Engineer: The target is a UPF0033 domain-containing protein from Nitrosomonadales: MINFDAEVDAIGLKCPMPMLKCKKGLNQLERKGVLKIMTTDKDAKKDFDFFCKQTGHKILSIEDHESVTTFFIEKA

The starting binder is a 124-residue nanobody: EVQLVESGGGLVQPGGSLRLSCAASGFTISEYVMSWVRQAPGKGLEWIGRIFRSGYPSYNPSLKSLVTISRDNSKNTLYLQMNSLRAEDTATYYCAKDKGDIVIRNDFSDMDYWGQGTTVTVSS

How does it sit on the target?

Analyst: The predictions give it no reliable placement, so its contacts are unknown. All structures and binding effects here are computed, and none of these binders has been made or tested. Numbering runs sequentially along each chain, without an antibody scheme.

Engineer: What is the expected affinity change for Ile104Tyr, in the binder's CDR3?

Analyst: None to speak of. With a larger, aromatic side chain here, the placement is still uncertain, and the starting design stays.

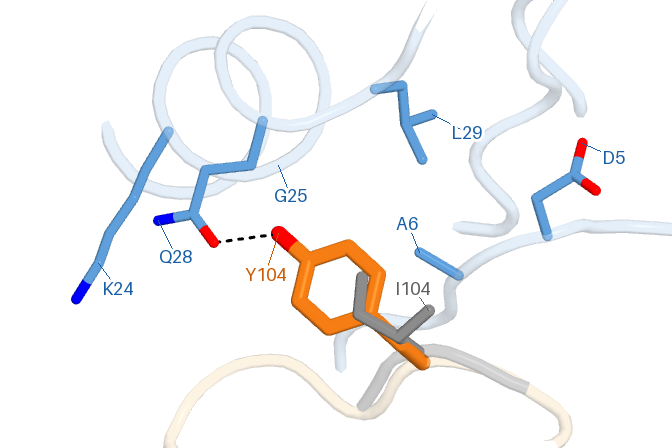
Ile104Tyr, with the old side chain gray, the new one orange and target residues blue, including Asp5, Ala6 and Gln28. Here and below, any dashes link polar atoms that lie close in one sampled model; the text goes by what most predictions agree on, which may be fewer bonds.

Engineer: Does Phe52Ser/Tyr56Ser, in CDR2, hurt binding?

Analyst: Yes, it is predicted to. Losing two aromatic rings may remove useful packing surface, but there is no dependable pose to confirm that, and the two effects can't be separated.

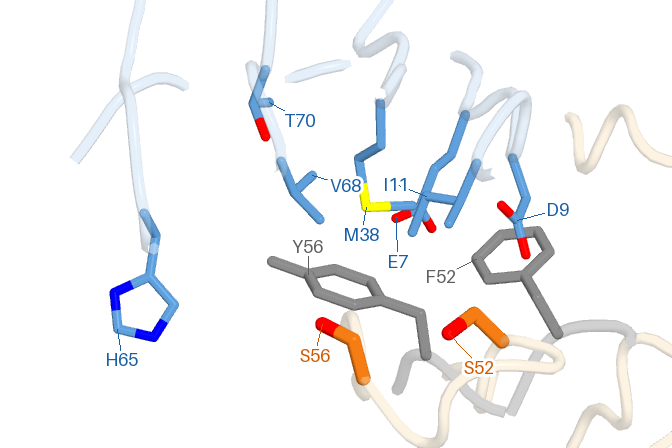
Phe52Ser/Tyr56Ser, with target residues including Glu7, Asp9, Ile11 and Met38.

Engineer: How does Tyr56Trp compare in affinity with the best design so far?

Analyst: It matches it closely in the predictions. The larger ring keeps the position aromatic but doesn't settle the binder anywhere.

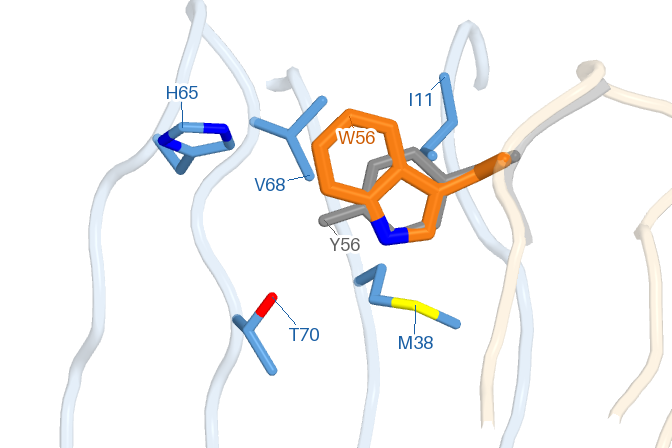
Tyr56Trp, with target residues including Ile11, Met38 and Val68.

Engineer: Up, down, or flat: binding after Arg105Pro, in CDR3?

Analyst: Flat, as modelled. Proline removes a positive charge and restricts the backbone, and the pose remains unresolved.

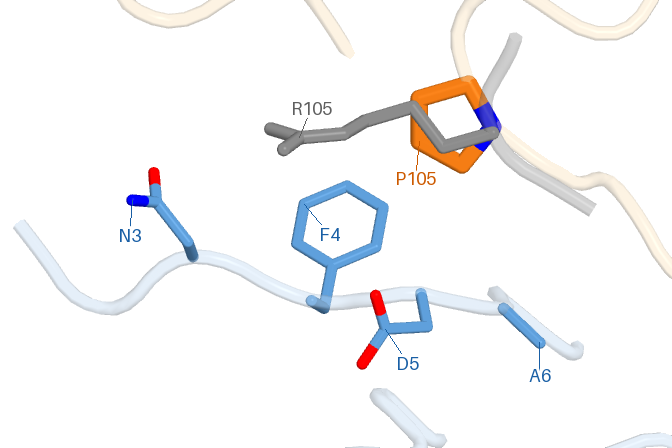
Arg105Pro, with target Asn3, Phe4, Asp5 and Ala6.

Engineer: What affinity change is expected from Ile102Val, also in CDR3?

Analyst: Essentially none. Valine is one carbon smaller and similarly branched, and no clear binding mode emerges.

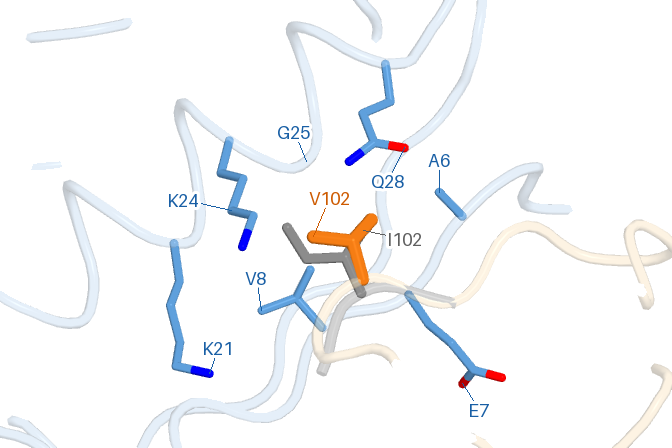
Ile102Val, with target residues including Val8, Lys24, Gly25 and Gln28.

Engineer: Does Ser54Arg, in CDR2, hurt binding?

Analyst: Yes, predicted binding weakens. A long, positive side chain may fit less well than a small hydroxyl, though the placement is too uncertain to say why.

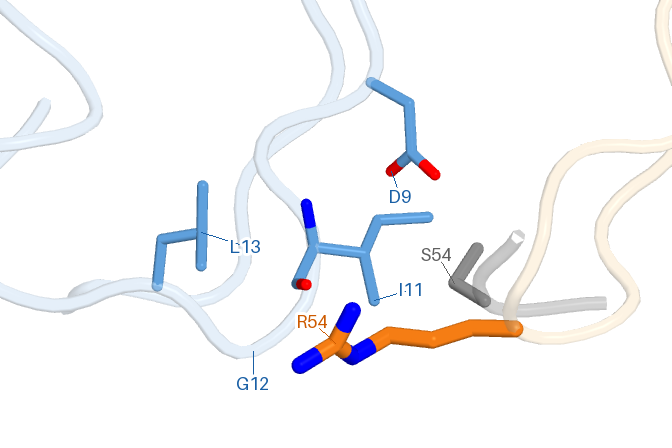
Ser54Arg, with target Asp9, Ile11, Gly12 and Leu13.

Engineer: How does Tyr56Ser/Arg105Tyr compare with the best design so far?

Analyst: Its computed affinity falls short. CDR2 loses a ring while CDR3 gains one, and with no trustworthy pose, neither replacement can be singled out.

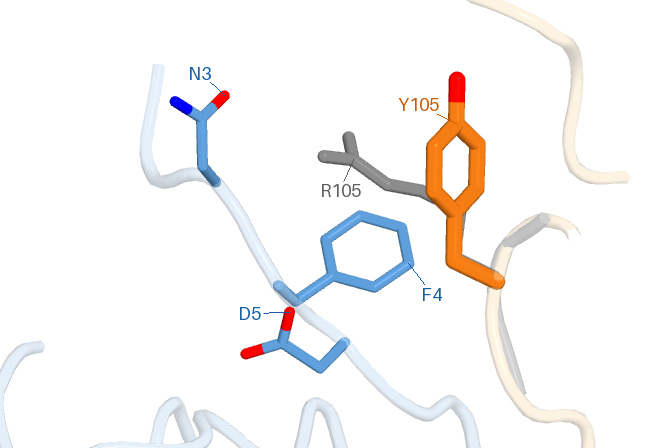
Arg105Tyr, with target Asn3, Phe4 and Asp5.

Engineer: Up, down, or flat after Ser54Asp/Tyr56Lys?

Analyst: Down, by prediction. This puts opposite charges into CDR2, but there are no reliable contacts to explain the loss. The starting design is still the best so far.

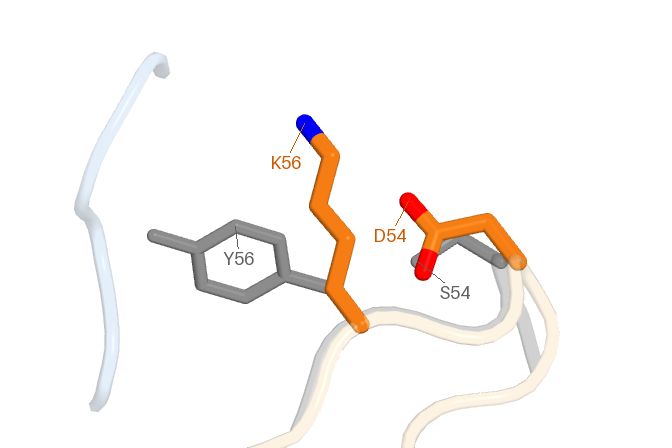
Ser54Asp/Tyr56Lys, with the old binder laid onto the new pose and no target residue close enough to draw.

Engineer: What is the expected affinity change for Arg105Val?

Analyst: An increase, and the binder now takes a defined pose. Its Val105 rests against target Phe4 and Asp5 and forms a backbone-to-backbone hydrogen bond with Asp5, just before a target strand. Valine favors an extended backbone, which probably suits this pairing. Proline also removed the charge without helping, so charge alone seems an unlikely explanation. Arg105Val is carried forward.

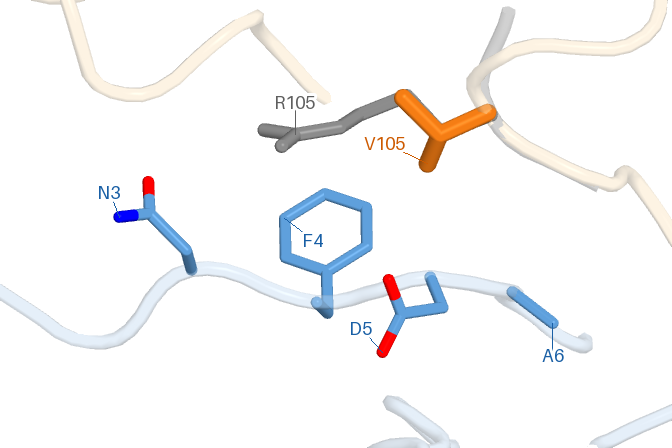
Arg105Val, with target Asn3, Phe4, Asp5 and Ala6.

Engineer: In that design, Pro57 in CDR2 has no lasting contact with the target. Does Pro57Ile hurt binding?

Analyst: No, it is predicted to help greatly, and it is kept. Ile57 makes no consistent contact either, but neighboring Tyr56 gains a hydrogen bond to target Lys36 and stops touching target Val68. Removing proline's constraint may let the loop settle differently.

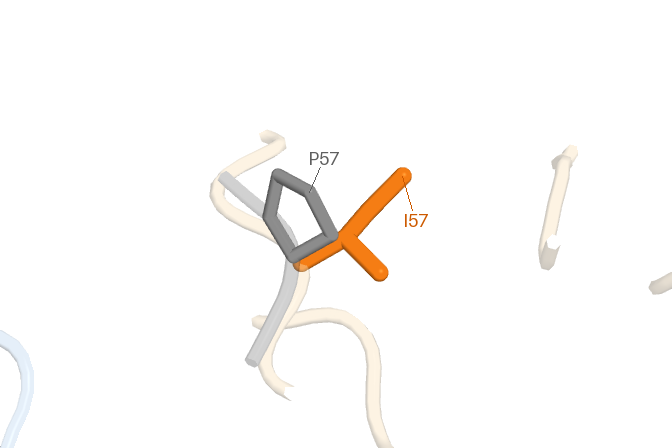
Pro57Ile, with no target residue near enough to show.

Engineer: Asp98 in CDR3 also lacks a stable target contact. How does Asp98His compare with the best design so far?

Analyst: It outperforms it by a wide predicted margin and is carried forward. His98 doesn't engage the target steadily, although binder Ile104 now leans on Gln28 in the target's helix. An indirect effect on loop shape is plausible, but the contacts hardly explain so large a gain.

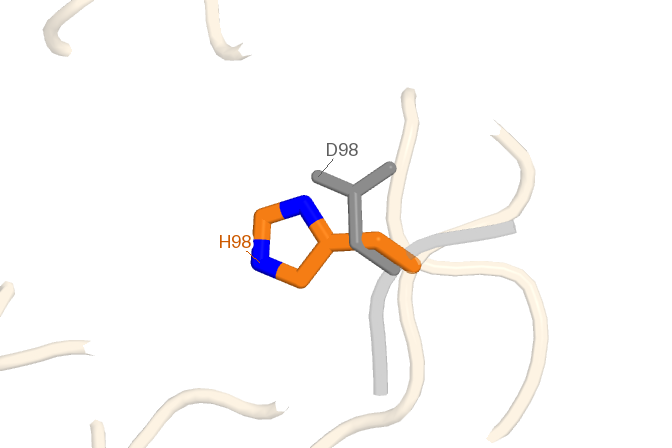
Asp98His, with no target residue within drawing range.

Engineer: Ser58 in CDR2 hydrogen-bonds to target Glu7. Up, down, or flat after Ser58Phe?

Analyst: Down, as computed. Phe58 lies against target Phe4 and Glu7, but the hydrogen bond is gone. The added packing apparently doesn't make up for taking a polar partner from a carboxylate, so serine stays.

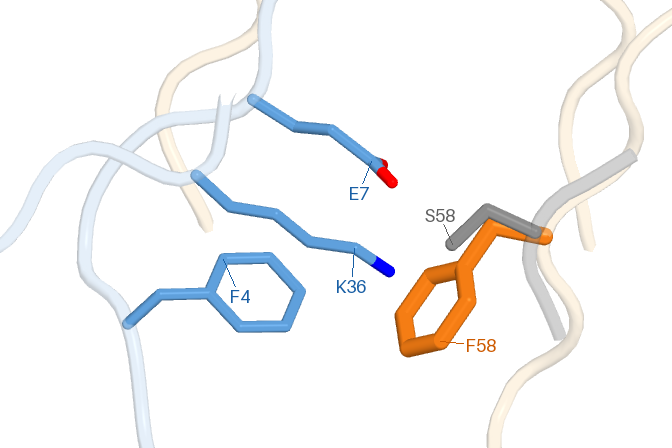
Ser58Phe, with target Phe4, Glu7 and Lys36.

Engineer: In CDR3, Ile102 nestles among target Val8, Lys24, Gly25 and Gln28, while Met111 has no persistent contact. What affinity change is expected for Ile102Val/Met111Phe?

Analyst: An increase, and both are kept. Val102 touches the same residues, and Phe111 has no regular target partner. Elsewhere, binder Asp101 gains a salt bridge with target Lys24 and binder Val105 reaches target Ala6, while binder Ile104 eases off target Gln28. The loop may be seating itself better. Ile102Val alone was neutral, but in a design without a settled pose, so neither replacement can take the credit.

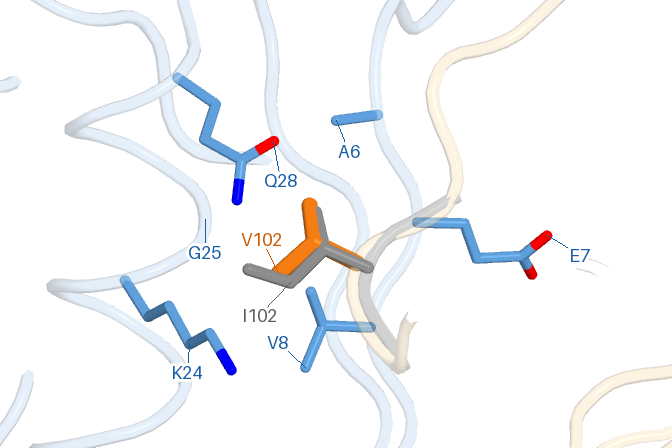
Ile102Val, with target residues including Val8, Lys24, Gly25 and Gln28.

Engineer: Binder Val105 now contacts target Phe4, Asp5 and Ala6, and keeps its backbone bond to Asp5. Does Val105Pro hurt binding?

Analyst: Yes, the predicted loss is large. Pro105 still touches Phe4 and Asp5 but loses Ala6 and the hydrogen bond, though binder Ile104 picks up Ala6. Proline has no amide hydrogen to donate, which probably breaks the backbone pairing. Its neutrality in the starting design may reflect there being no established pairing to break.

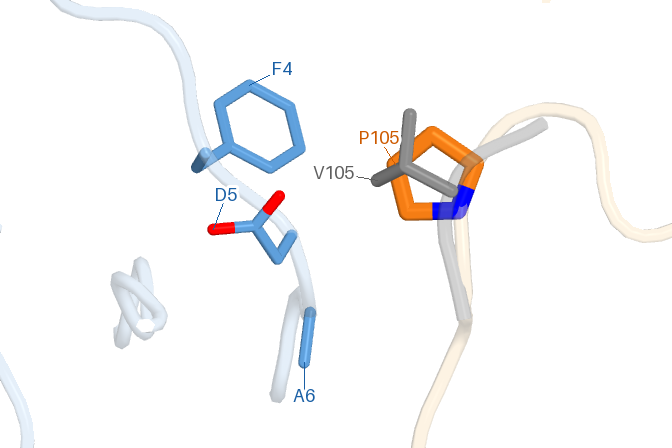
Val105Pro, with target Phe4, Asp5 and Ala6.

Engineer: Replacing that same valine, how does Val105Met compare with the best design so far?

Analyst: It falls short in predicted affinity, though by less than proline. Met105 retains the backbone bond and the contacts with target Phe4 and Asp5, but loses Ala6. Binder Tyr56 regains a hydrogen bond to target Lys36 that had lapsed. Compact, branched valine seems to fit better than a long, flexible chain, and it stays.

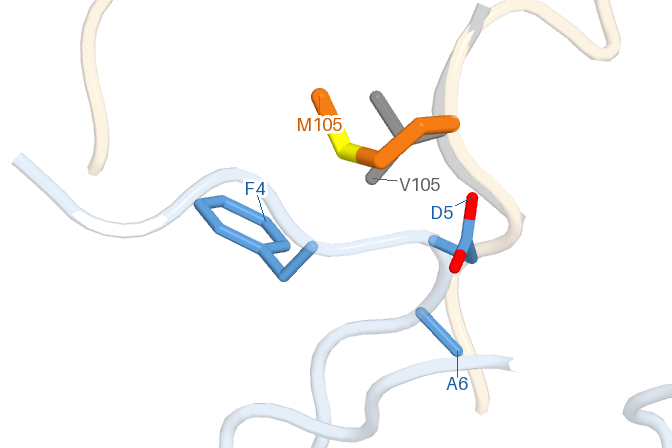
Val105Met, with target Phe4, Asp5 and Ala6.

Engineer: Binder Ile104 only grazes target Asp5, Ala6 and Gln28. Up, down, or flat after Ile104Thr?

Analyst: Down, in the model. Thr104 brushes the same residues, but binder Val105 loses its packing against target Ala6. The larger, nonpolar isoleucine may help position its neighbor, and it is retained.

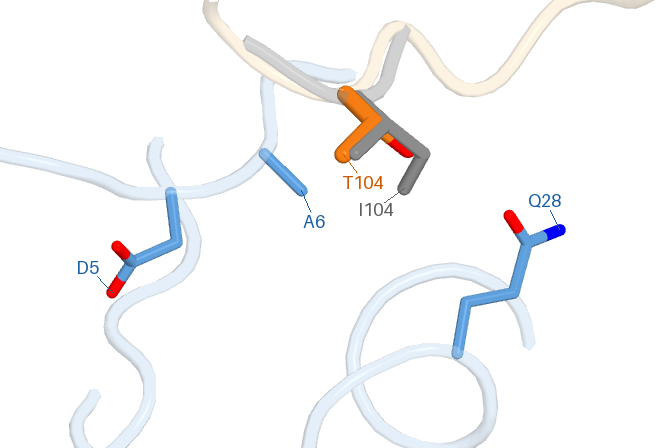
Ile104Thr, with target Asp5, Ala6 and Gln28.

Engineer: Asp101 in CDR3 forms salt bridges with target Lys21 and Lys24. What is the expected affinity change for Asp101Leu?

Analyst: None to speak of. Leu101 gives up the bridges and only skims target Glu7, Val8 and Lys21. Surface salt bridges often yield little once the cost of shedding water is paid, which may apply here. Aspartate stays.

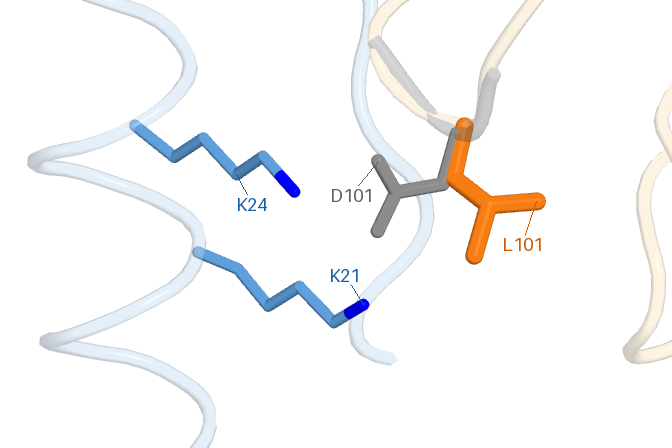
Asp101Leu, with target Lys21 and Lys24.

Engineer: Binder Ser54 makes backbone and side-chain hydrogen bonds with target Asp9 and touches Ile11, while binder Ser58 bonds to target Glu7. Does Ser54Lys/Ser58Arg hurt binding?

Analyst: Yes, predicted binding drops sharply, and the binder no longer has a reliable pose. Positive charges look attractive beside these acidic residues, but long side chains may not fit where the serines do. The loss can't be assigned to either replacement, and neither is kept.

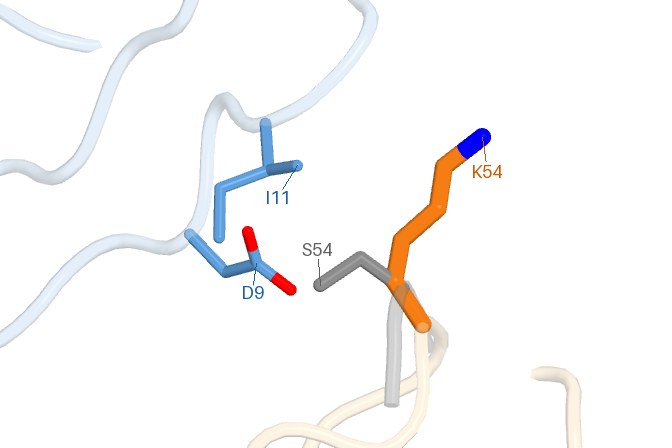
Ser54Lys, with target Asp9 and Ile11.

Engineer: Phe52 in CDR2 lies across target Glu7, Asp9 and Met38. How does Phe52Tyr compare with the best design so far?

Analyst: It is a close match in computed affinity. Tyr52 preserves that packing and adds a hydrogen bond to Glu7, which perhaps only replaces bonds to water. Phenylalanine stays.

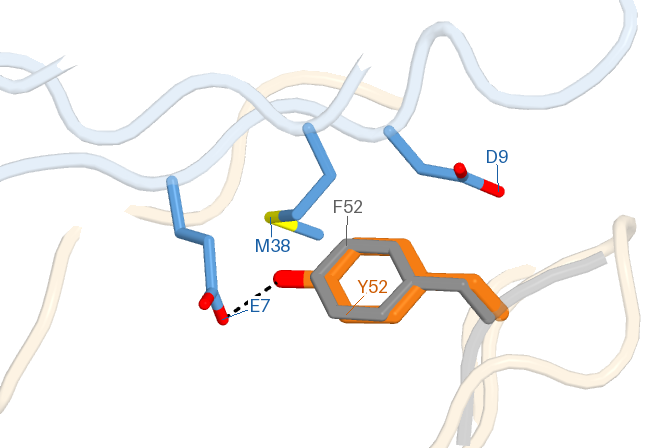
Phe52Tyr, with target Glu7, Asp9 and Met38.

Engineer: Which design is best overall?

Analyst: The one carrying Pro57Ile/Asp98His/Ile102Val/Arg105Val/Met111Phe. It is predicted to bind far better than the start, with a confidently modelled interface. Its sequence is: EVQLVESGGGLVQPGGSLRLSCAASGFTISEYVMSWVRQAPGKGLEWIGRIFRSGYISYNPSLKSLVTISRDNSKNTLYLQMNSLRAEDTATYYCAKHKGDVVIVNDFSDFDYWGQGTTVTVSS

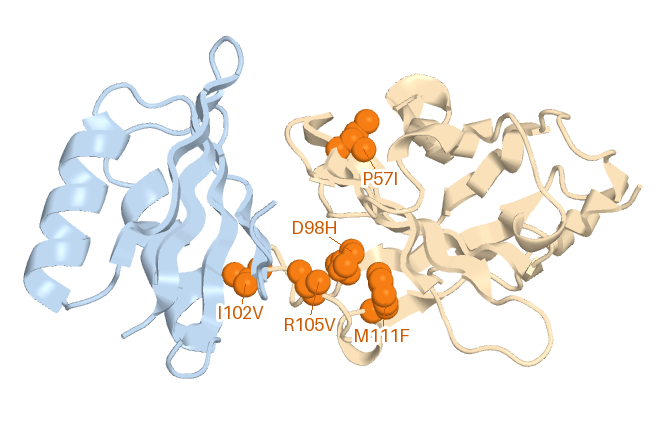
The whole final complex, with the target pale blue, the binder pale orange and the side chains that differ from the start as orange spheres.

Engineer: What does this target want from a binder?

Analyst: The predictions favor a CDR3 that pairs with the target's backbone, through binder Val103 to target Glu7 and binder Val105 to target Asp5. Position 105 does best with compact, branched valine. A small hydrophobic residue at 102 fits between the target's strand and helix, and isoleucine is preferred to threonine at 104. Binder Asp101 reaches the helix's lysines, though leucine does about as well.

In CDR2, they favor an aromatic ring at 52 against target Glu7, Asp9 and Met38, another at 56 against Ile11 and Met38, and small hydrogen-bonding residues at 54 and 58 for Asp9 and Glu7. Binder Arg50 forms a salt bridge with target Glu7, and framework Pro61 touches target Met1, although no variant probes either. Ile57 and His98 are worth keeping despite having no steady contacts, as is Phe111 together with Val102.

The predictions argue against proline or methionine at 105, bulky or long positive side chains at 54 and 58, and stripping the rings from CDR2.